Client: The target is 7,8-dihydroneopterin aldolase from Acidihalobacter: MDTVFIRGLRVETRIGVYSWERRIRQILRVDVELASDNARAATSEDIADTVNYAEVADRLHALGVAQDWTLVESYAERAAATILDEFDTPWVRIAVTKEVRLPQRTEVGVVIERGRHPGASA

The starting nanobody, numbered sequentially like the target, is: QVQLVESGGGLVQAGGSLRLSCAASGSISNIILTGWYRQAPGKQRELVAAIFSDGDTDYADSVKGRFTISRDNAKNTVYLQMNSLKPGDTAVYYCNLIKLEGGDYPDYWGQGTQVTVSS

Modelled complex:
């Protein structure tokens, strides 16, 4: 099964295990990959036959501002569930990256997959 | 340990300007950010502006475009330039400093400086 992707989505939120982190606005980088029947969409040229990535992006933006978050894992789980529940796709992979400001700048994050893997033959 | 001393508060007419200073002393290595918070009577303390060790800044929407946070590393002092002041800016302003210390992020606070904006 083919996939469509969103790379480098910027999600504004308040996130972190420390209370000071949740007092400031932060940007998560979110990368999403979803199962899609690209051959069907290419034949019909109908947006109804593909995943609407603009609506996925809008929904993930909304999720980020809807509440304070403690863990990137929690955001990622909710995002994956939202995509599977609200969009017609059997599988999603989400990477959520947070930039940490220590003496040395670094990135931390998670990658999760939920649903039926797209490499399976159907 | 870190001590923070705020100064520069006072009484000012609406439309006027003030500059607050927050001088840090003591064990001031590994600073992550310094911020200004304010608390009006009967309200919760709220973030006004923050400056990170790398120079990035964050502002509350209510002050964006009117307030500017800046830092003088040689003096270990952070400033809040407050322009176009409104009566709604009346509050006690607190300096806050976050640093990495022993694998943790202790919170340091000043005692506050009063800003009063008359109409």
């Amino acid at each position: 099964m083919d996939t469509v992707f969103i790379r480098g989505l910027r999600v504004e939120t308040r996130i972190g295990v420390y209370s000071w982190e949740r007092r400031i606005r932060q940007i998560l980088r979110v990368d999403v990959e979803l199962a899609s029947d690209n051959a069907r969409a290419a034949t019909s040229e109908d947006i109804a036959d593909t995943v609407n990535y603009a609506e996925v992006a809008d929904r993930l933006h909304a999720l980020g501002v809807a509440q304070d978050w403690t863990l990137v894992e929690s955001y990622a789980e909710r995002a994956a569930a939202t995509i599977l529940d609200e969009f017609d796709t059997p599988w999603v992979r989400i990477a959520v990256t947070k930039e940490v400001r220590l003496p040395q700048r670094t990135e931390v994050g998670v990658v999760i997959e939920r649903g039926r893997h797209p490499g399976a033959s159907a | 340990q870190v001590q923070l001393v705020e100064s520069g508060g006072g009484l000012v007419q609406a439309g006027g300007s003030l500059r607050l200073s927050c001088a840090a002393s003591g064990s001031i290595s590994n600073i992550i950010l310094t911020g200004w918070y304010r608390q009006a009577p009967g309200k919760q303390r709220e973030l006004v502006a923050a400056i990170f060790s790398d120079g990035d800044t964050d502002y509350a929407d209510s002050v964006k475009g009117r307030f500017t946070i800046s830092r003088d590393n040689a003096k270990n002092t952070v400033y809040l330039q407050m322009n176009s002041l409104k009566p709604g800016d009346t509050a006690v302003y607190y300096c806050n400093l976050i640093k990495l210390e022993g694998g943790d992020y202790p919170d340091y606070w000043g005692q506050g400086t009063q800003v009063t904006v008359s109409s």

Consultant: All structures and outcomes here are computed, and none has been confirmed by experiment.

Client: Could Y59W/D107Y weaken the interaction with the target?

Consultant: Yes, it likely does, and the starting nanobody remains the working design. Binder Tyr59 in CDR2 only grazes target Arg25, but Asp107 in CDR3 forms a salt bridge with target Arg23. Tyrosine cannot supply that charge, which may be why the variant has no reliable placement.

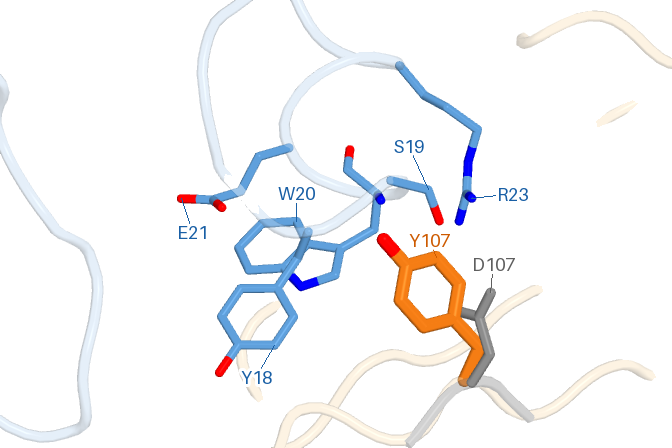
D107Y on the earlier pose near target Trp20 and Arg23, with the old side chain gray, the new orange and the target blue. Throughout, dashed lines are the polar contacts of just the one model drawn; the text counts only contacts that most of the models share.

Client: How does F52Y/D107E alter the interaction?

Consultant: It is predicted to enhance it, so both swaps enter the working design. In CDR2, Tyr52 rests against target Ile24 and Arg101 as phenylalanine did, while the longer Glu107 keeps the bridge to target Arg23. Binder Asp104 gains a hydrogen bond to target Tyr18, and binder Ile32 loses contact with target Trp20. Neither swap can be credited alone.

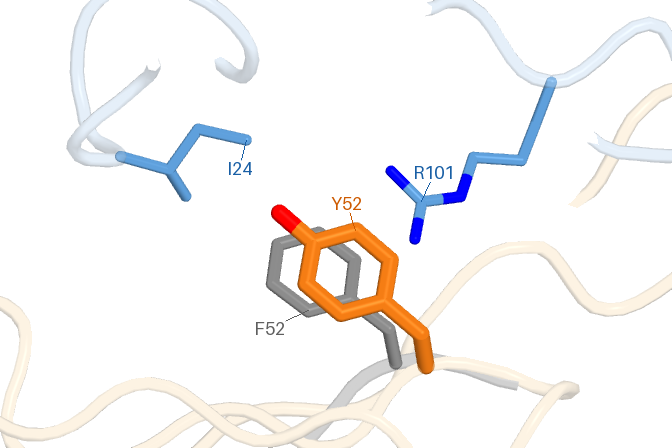
F52Y beside target Ile24 and Arg101.

Client: Where does Y105W/E107Q stand relative to the working design?

Consultant: Far behind in predicted binding, with no dependable pose. Binder Tyr105 in CDR3 lies against target Tyr18 and Trp20 and hydrogen-bonds to the Arg101 backbone. Tryptophan may be too bulky there, and glutamine keeps Glu107's shape without its charge.

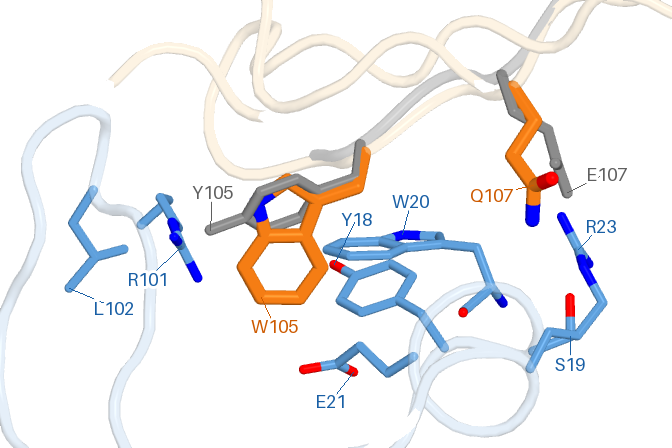
Y105W/E107Q on the earlier pose, near target Tyr18, Trp20 and Arg23.

Client: Could D104I/E107Y weaken binding?

Consultant: Yes, it likely weakens it greatly, and the complex becomes uncertain. Isoleucine's side chain cannot make the hydrogen bond from Asp104 in CDR3 to target Tyr18, and tyrosine again removes the charge facing target Arg23.

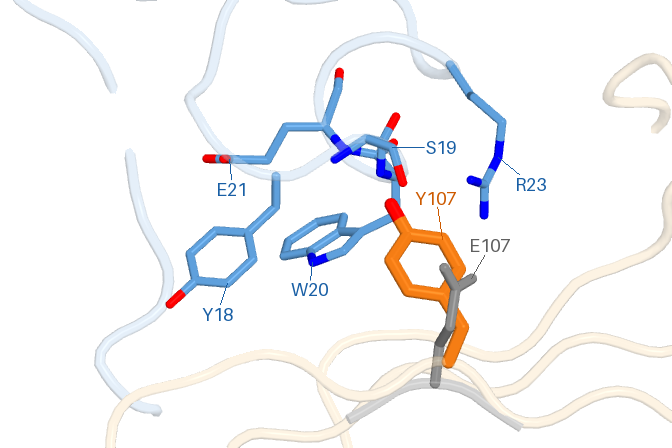
E107Y on the earlier pose, near target Trp20 and Arg23.

Client: What does I98M/E107I do to the interaction?

Consultant: It is expected to diminish it sharply, leaving no trustworthy pose. Binder Ile98 in CDR3 sits against target Trp20, and methionine is at least still hydrophobic. Isoleucine cannot bridge to target Arg23, so I suspect position 107, though both swaps may contribute.

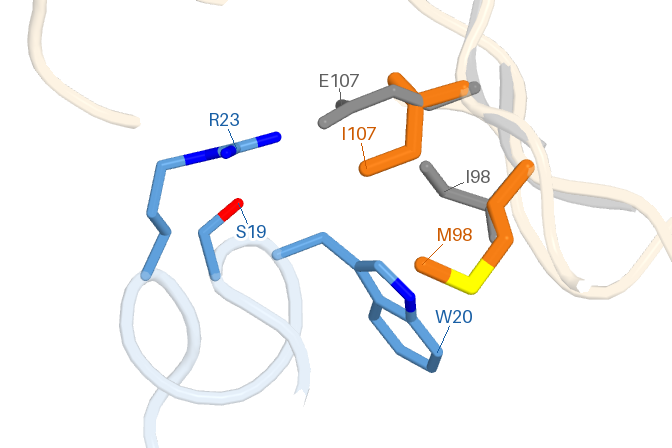
I98M/E107I on the earlier pose, near target Trp20 and Arg23.

Client: Where does D58V/L100R stand?

Consultant: Ahead in the predictions, and it becomes the working design. In CDR2, Asp58 only brushes target Ile24 and Arg25, whereas Val58 makes a hydrophobic contact with Ile24. In CDR3, Leu100 leans on the target loop at Leu102 and Pro103, while Arg100 hydrogen-bonds to the Leu102 backbone instead. Either better match could account for the gain.

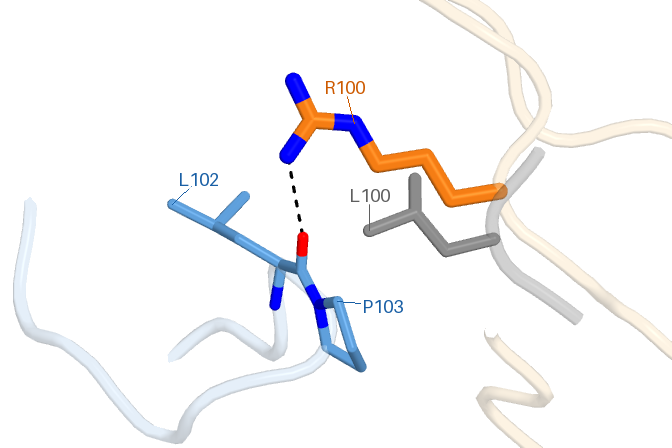
L100R beside target Leu102 and Pro103.

Client: Could Y52F/I98L weaken the interaction?

Consultant: Yes, it likely does so severely, with no credible placement. Binder Tyr52 now contacts target Arg101, and Ile98 meets target Trp20. Phenylalanine served in the starting design, so leucine's different branching is a suspect, but the contacts don't explain so large a loss.

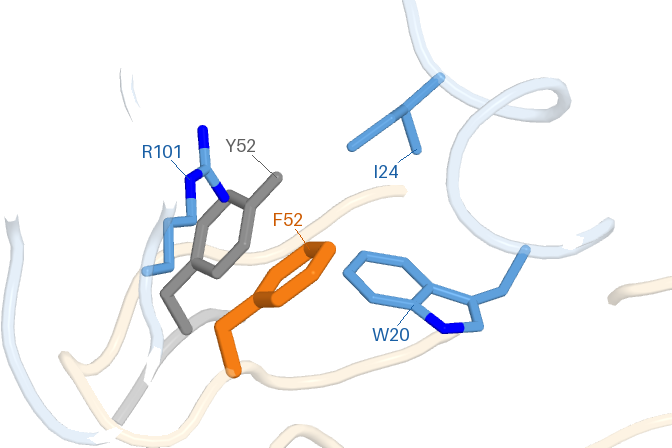
Y52F near target Ile24 and Arg101.

Client: How does N96D/Y105N change the interaction?

Consultant: It is predicted to diminish it. In CDR3, Asp96 turns a glancing contact with target Arg23 into a salt bridge. But Asn105 contacts only target Tyr18, with a backbone hydrogen bond, giving up Tyr105's packing and backbone bond with Trp20. Binder Ile32 also loses target Arg101 and Pro103. The lost packing seems to outweigh the added bridge.

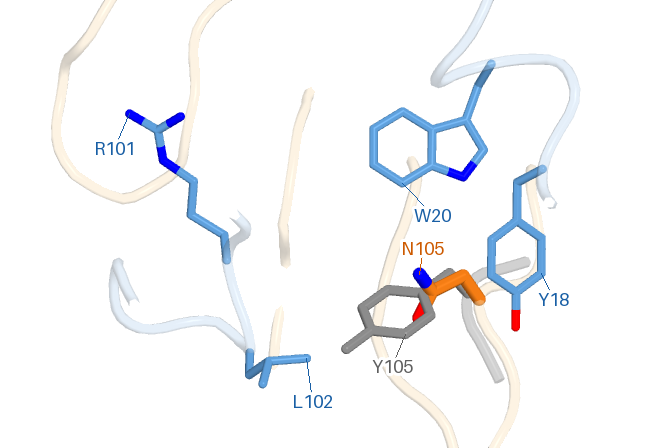
Y105N near target Tyr18 and Trp20.

Client: Where does Y52H/D104N fall against the working design?

Consultant: It is modelled far behind, without a convincing pose. Histidine offers target Arg101 a smaller, more polar ring than Tyr52 does. Asparagine could in principle keep Asp104's hydrogen bond to target Tyr18, but drops a negative charge near an arginine-rich surface. Either could matter.

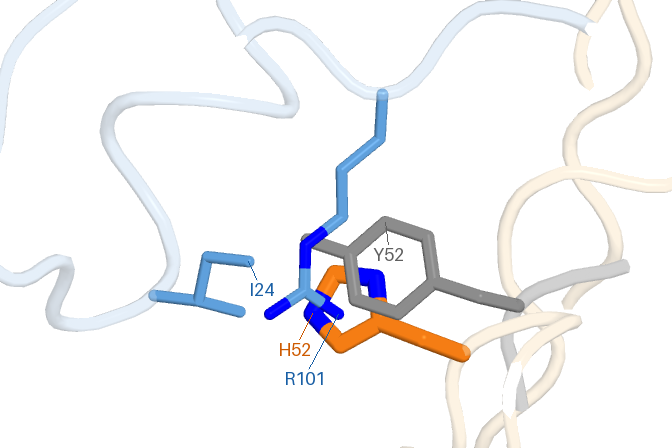
Y52H near target Ile24 and Arg101.

Client: Could D54N/I98Y weaken binding?

Consultant: Yes, it likely weakens it greatly. Binder Asp54 in CDR2 bridges to target Arg101 and Arg105, and Ile98 lies on Trp20. The variant settles elsewhere, with Asn54 hydrogen-bonded to target Glu86, and Tyr98 bonded to target Arg25 and touching Val65. Lost charge or added bulk may disfavor the original site.

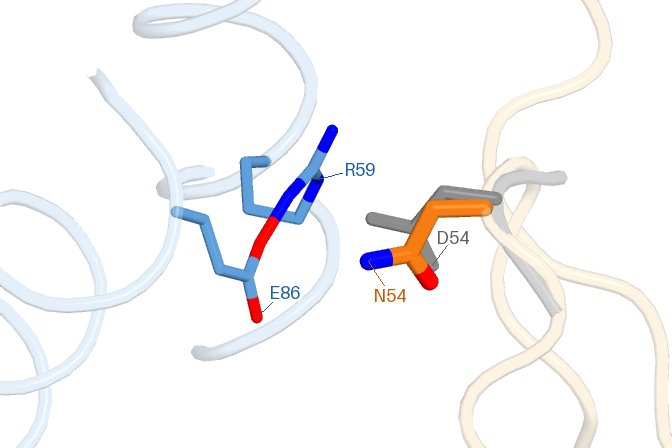
D54N near target Arg59 and Glu86, with the old binder laid onto the new pose.

Client: What effect does I31L/Y105F have?

Consultant: The interaction is predicted to be enhanced, and both swaps join the working design. Position 31 in CDR1 only skims target Pro103, before and after. Phe105 keeps the ring contacts with target Tyr18 and Trp20, although the backbone bond to Trp20 goes. The hydroxyl looks dispensable, but the contacts don't explain the gain.

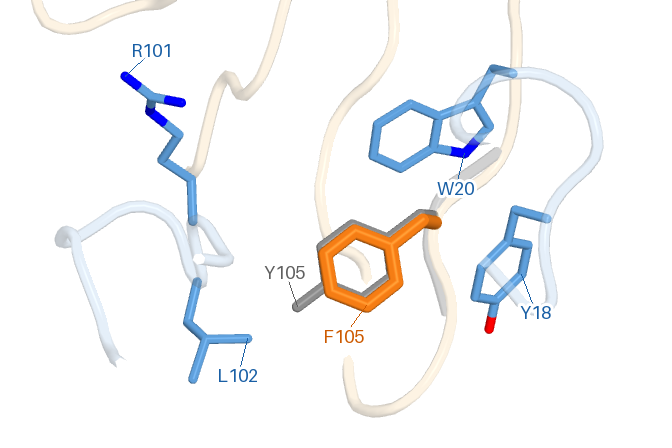
Y105F beside target Tyr18 and Trp20.

Client: Where does I98R/R100P stand?

Consultant: Far behind in predicted binding, with its placement unresolved. Arg98 replaces the hydrophobic contact on target Trp20 with a positive charge, possibly too near target Arg23. Proline cannot donate Arg100's hydrogen bond to the target's Leu102 backbone, and may distort CDR3.

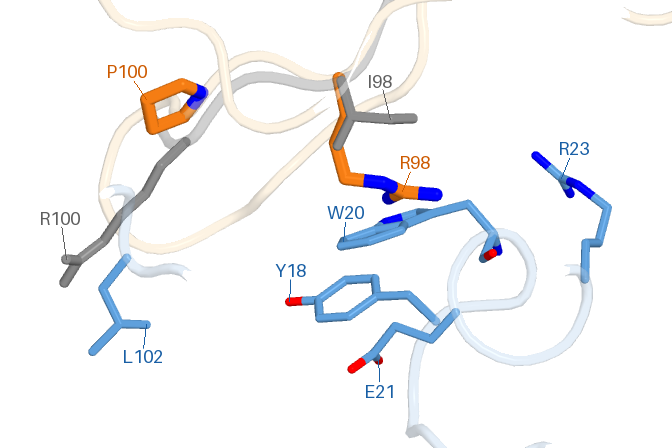
I98R/R100P on the earlier pose, near target Trp20, Arg23 and Leu102.

Client: Could D54W/N96Y weaken the interaction?

Consultant: Yes, it likely weakens it considerably, and no clear pose emerges. Tryptophan forfeits Asp54's bridges to target Arg101 and Arg105. Tyrosine puts a large ring where Asn96 only just reaches target Arg23, and may crowd it.

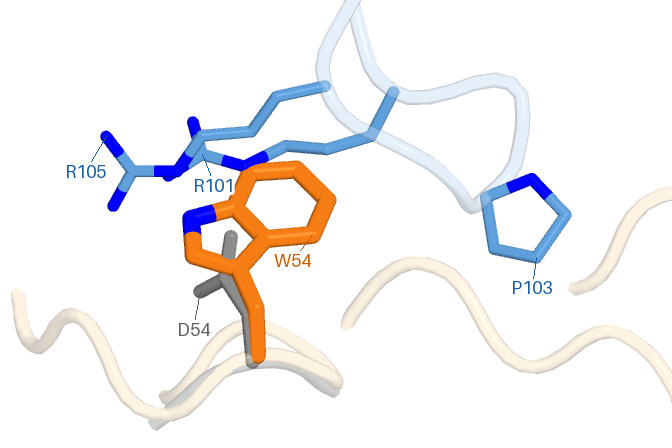
D54W on the earlier pose, near target Arg101 and Arg105.

Client: How does Y52Q/S53G alter the interaction?

Consultant: A steep drop is expected, and the pose is unreliable. Glutamine removes the ring that Tyr52 lays against target Arg101. Binder Ser53 hardly meets target Pro103, but glycine could loosen CDR2.

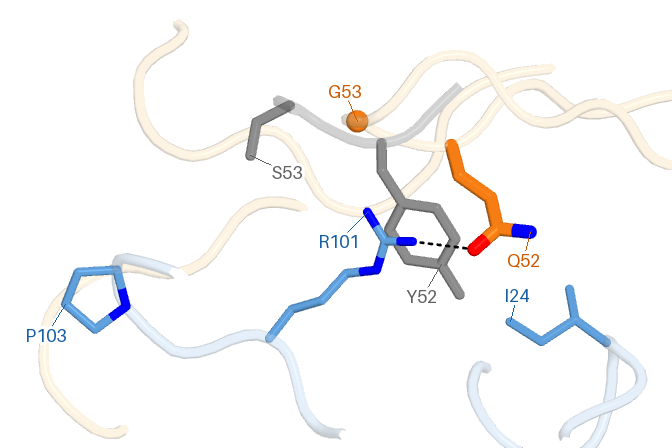
Y52Q/S53G near target Ile24, Arg101 and Pro103.

Client: Where does R100F/E107Y stand?

Consultant: It is computed to fall far behind, with no settled placement. Phenylalanine's side chain cannot replace Arg100's bond to the target's Leu102 backbone. Glu107 by now hydrogen-bonds to target Ser19 and touches Trp20, besides bridging to Arg23. Every neutral replacement at 107 accompanies a loss, which suggests its charge matters, though none comes alone.

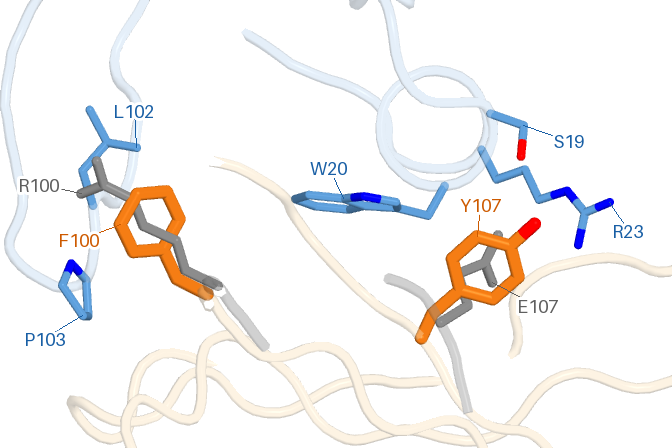
R100F/E107Y near target Ser19, Trp20, Arg23 and Leu102.

Client: Which design comes out best?

Consultant: The one carrying I31L/F52Y/D58V/L100R/Y105F/D107E, predicted to bind far better than the start, with moderate confidence in its interface: QVQLVESGGGLVQAGGSLRLSCAASGSISNLILTGWYRQAPGKQRELVAAIYSDGDTVYADSVKGRFTISRDNAKNTVYLQMNSLKPGDTAVYYCNLIKREGGDFPEYWGQGTQVTVSS

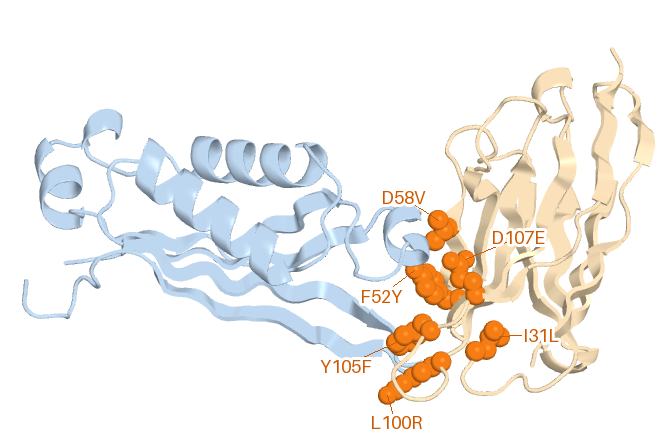
The final complex, with the target pale blue, the binder pale orange and the changed side chains as orange spheres.

Client: What does this target want from a binder?

Consultant: The predictions favor acids facing its arginines: binder Glu107 at target Arg23, which framework Tyr37 also hydrogen-bonds, Asp54 and Asp56 at Arg101 and Arg105, and Asp61 at Arg25. They favor hydrophobic cover for target Trp20 from binder Ile32, Leu33, Ile98 and Phe105, whose ring also meets target Tyr18.

Around that core, the preferred design has an aromatic ring at binder position 52 against target Arg101 and a small hydrophobe at 58 against Ile24. Binder Arg100 hydrogen-bonds to the target's Leu102 backbone, and Asp104 to its Tyr18.

Since swaps always come in pairs, the cautions are inferences. The predictions argue against neutralizing binder positions 54, 104 or 107, replacing Ile98, or trading the six-membered rings at 52 and 105 for smaller polar groups, and against tryptophan at 105.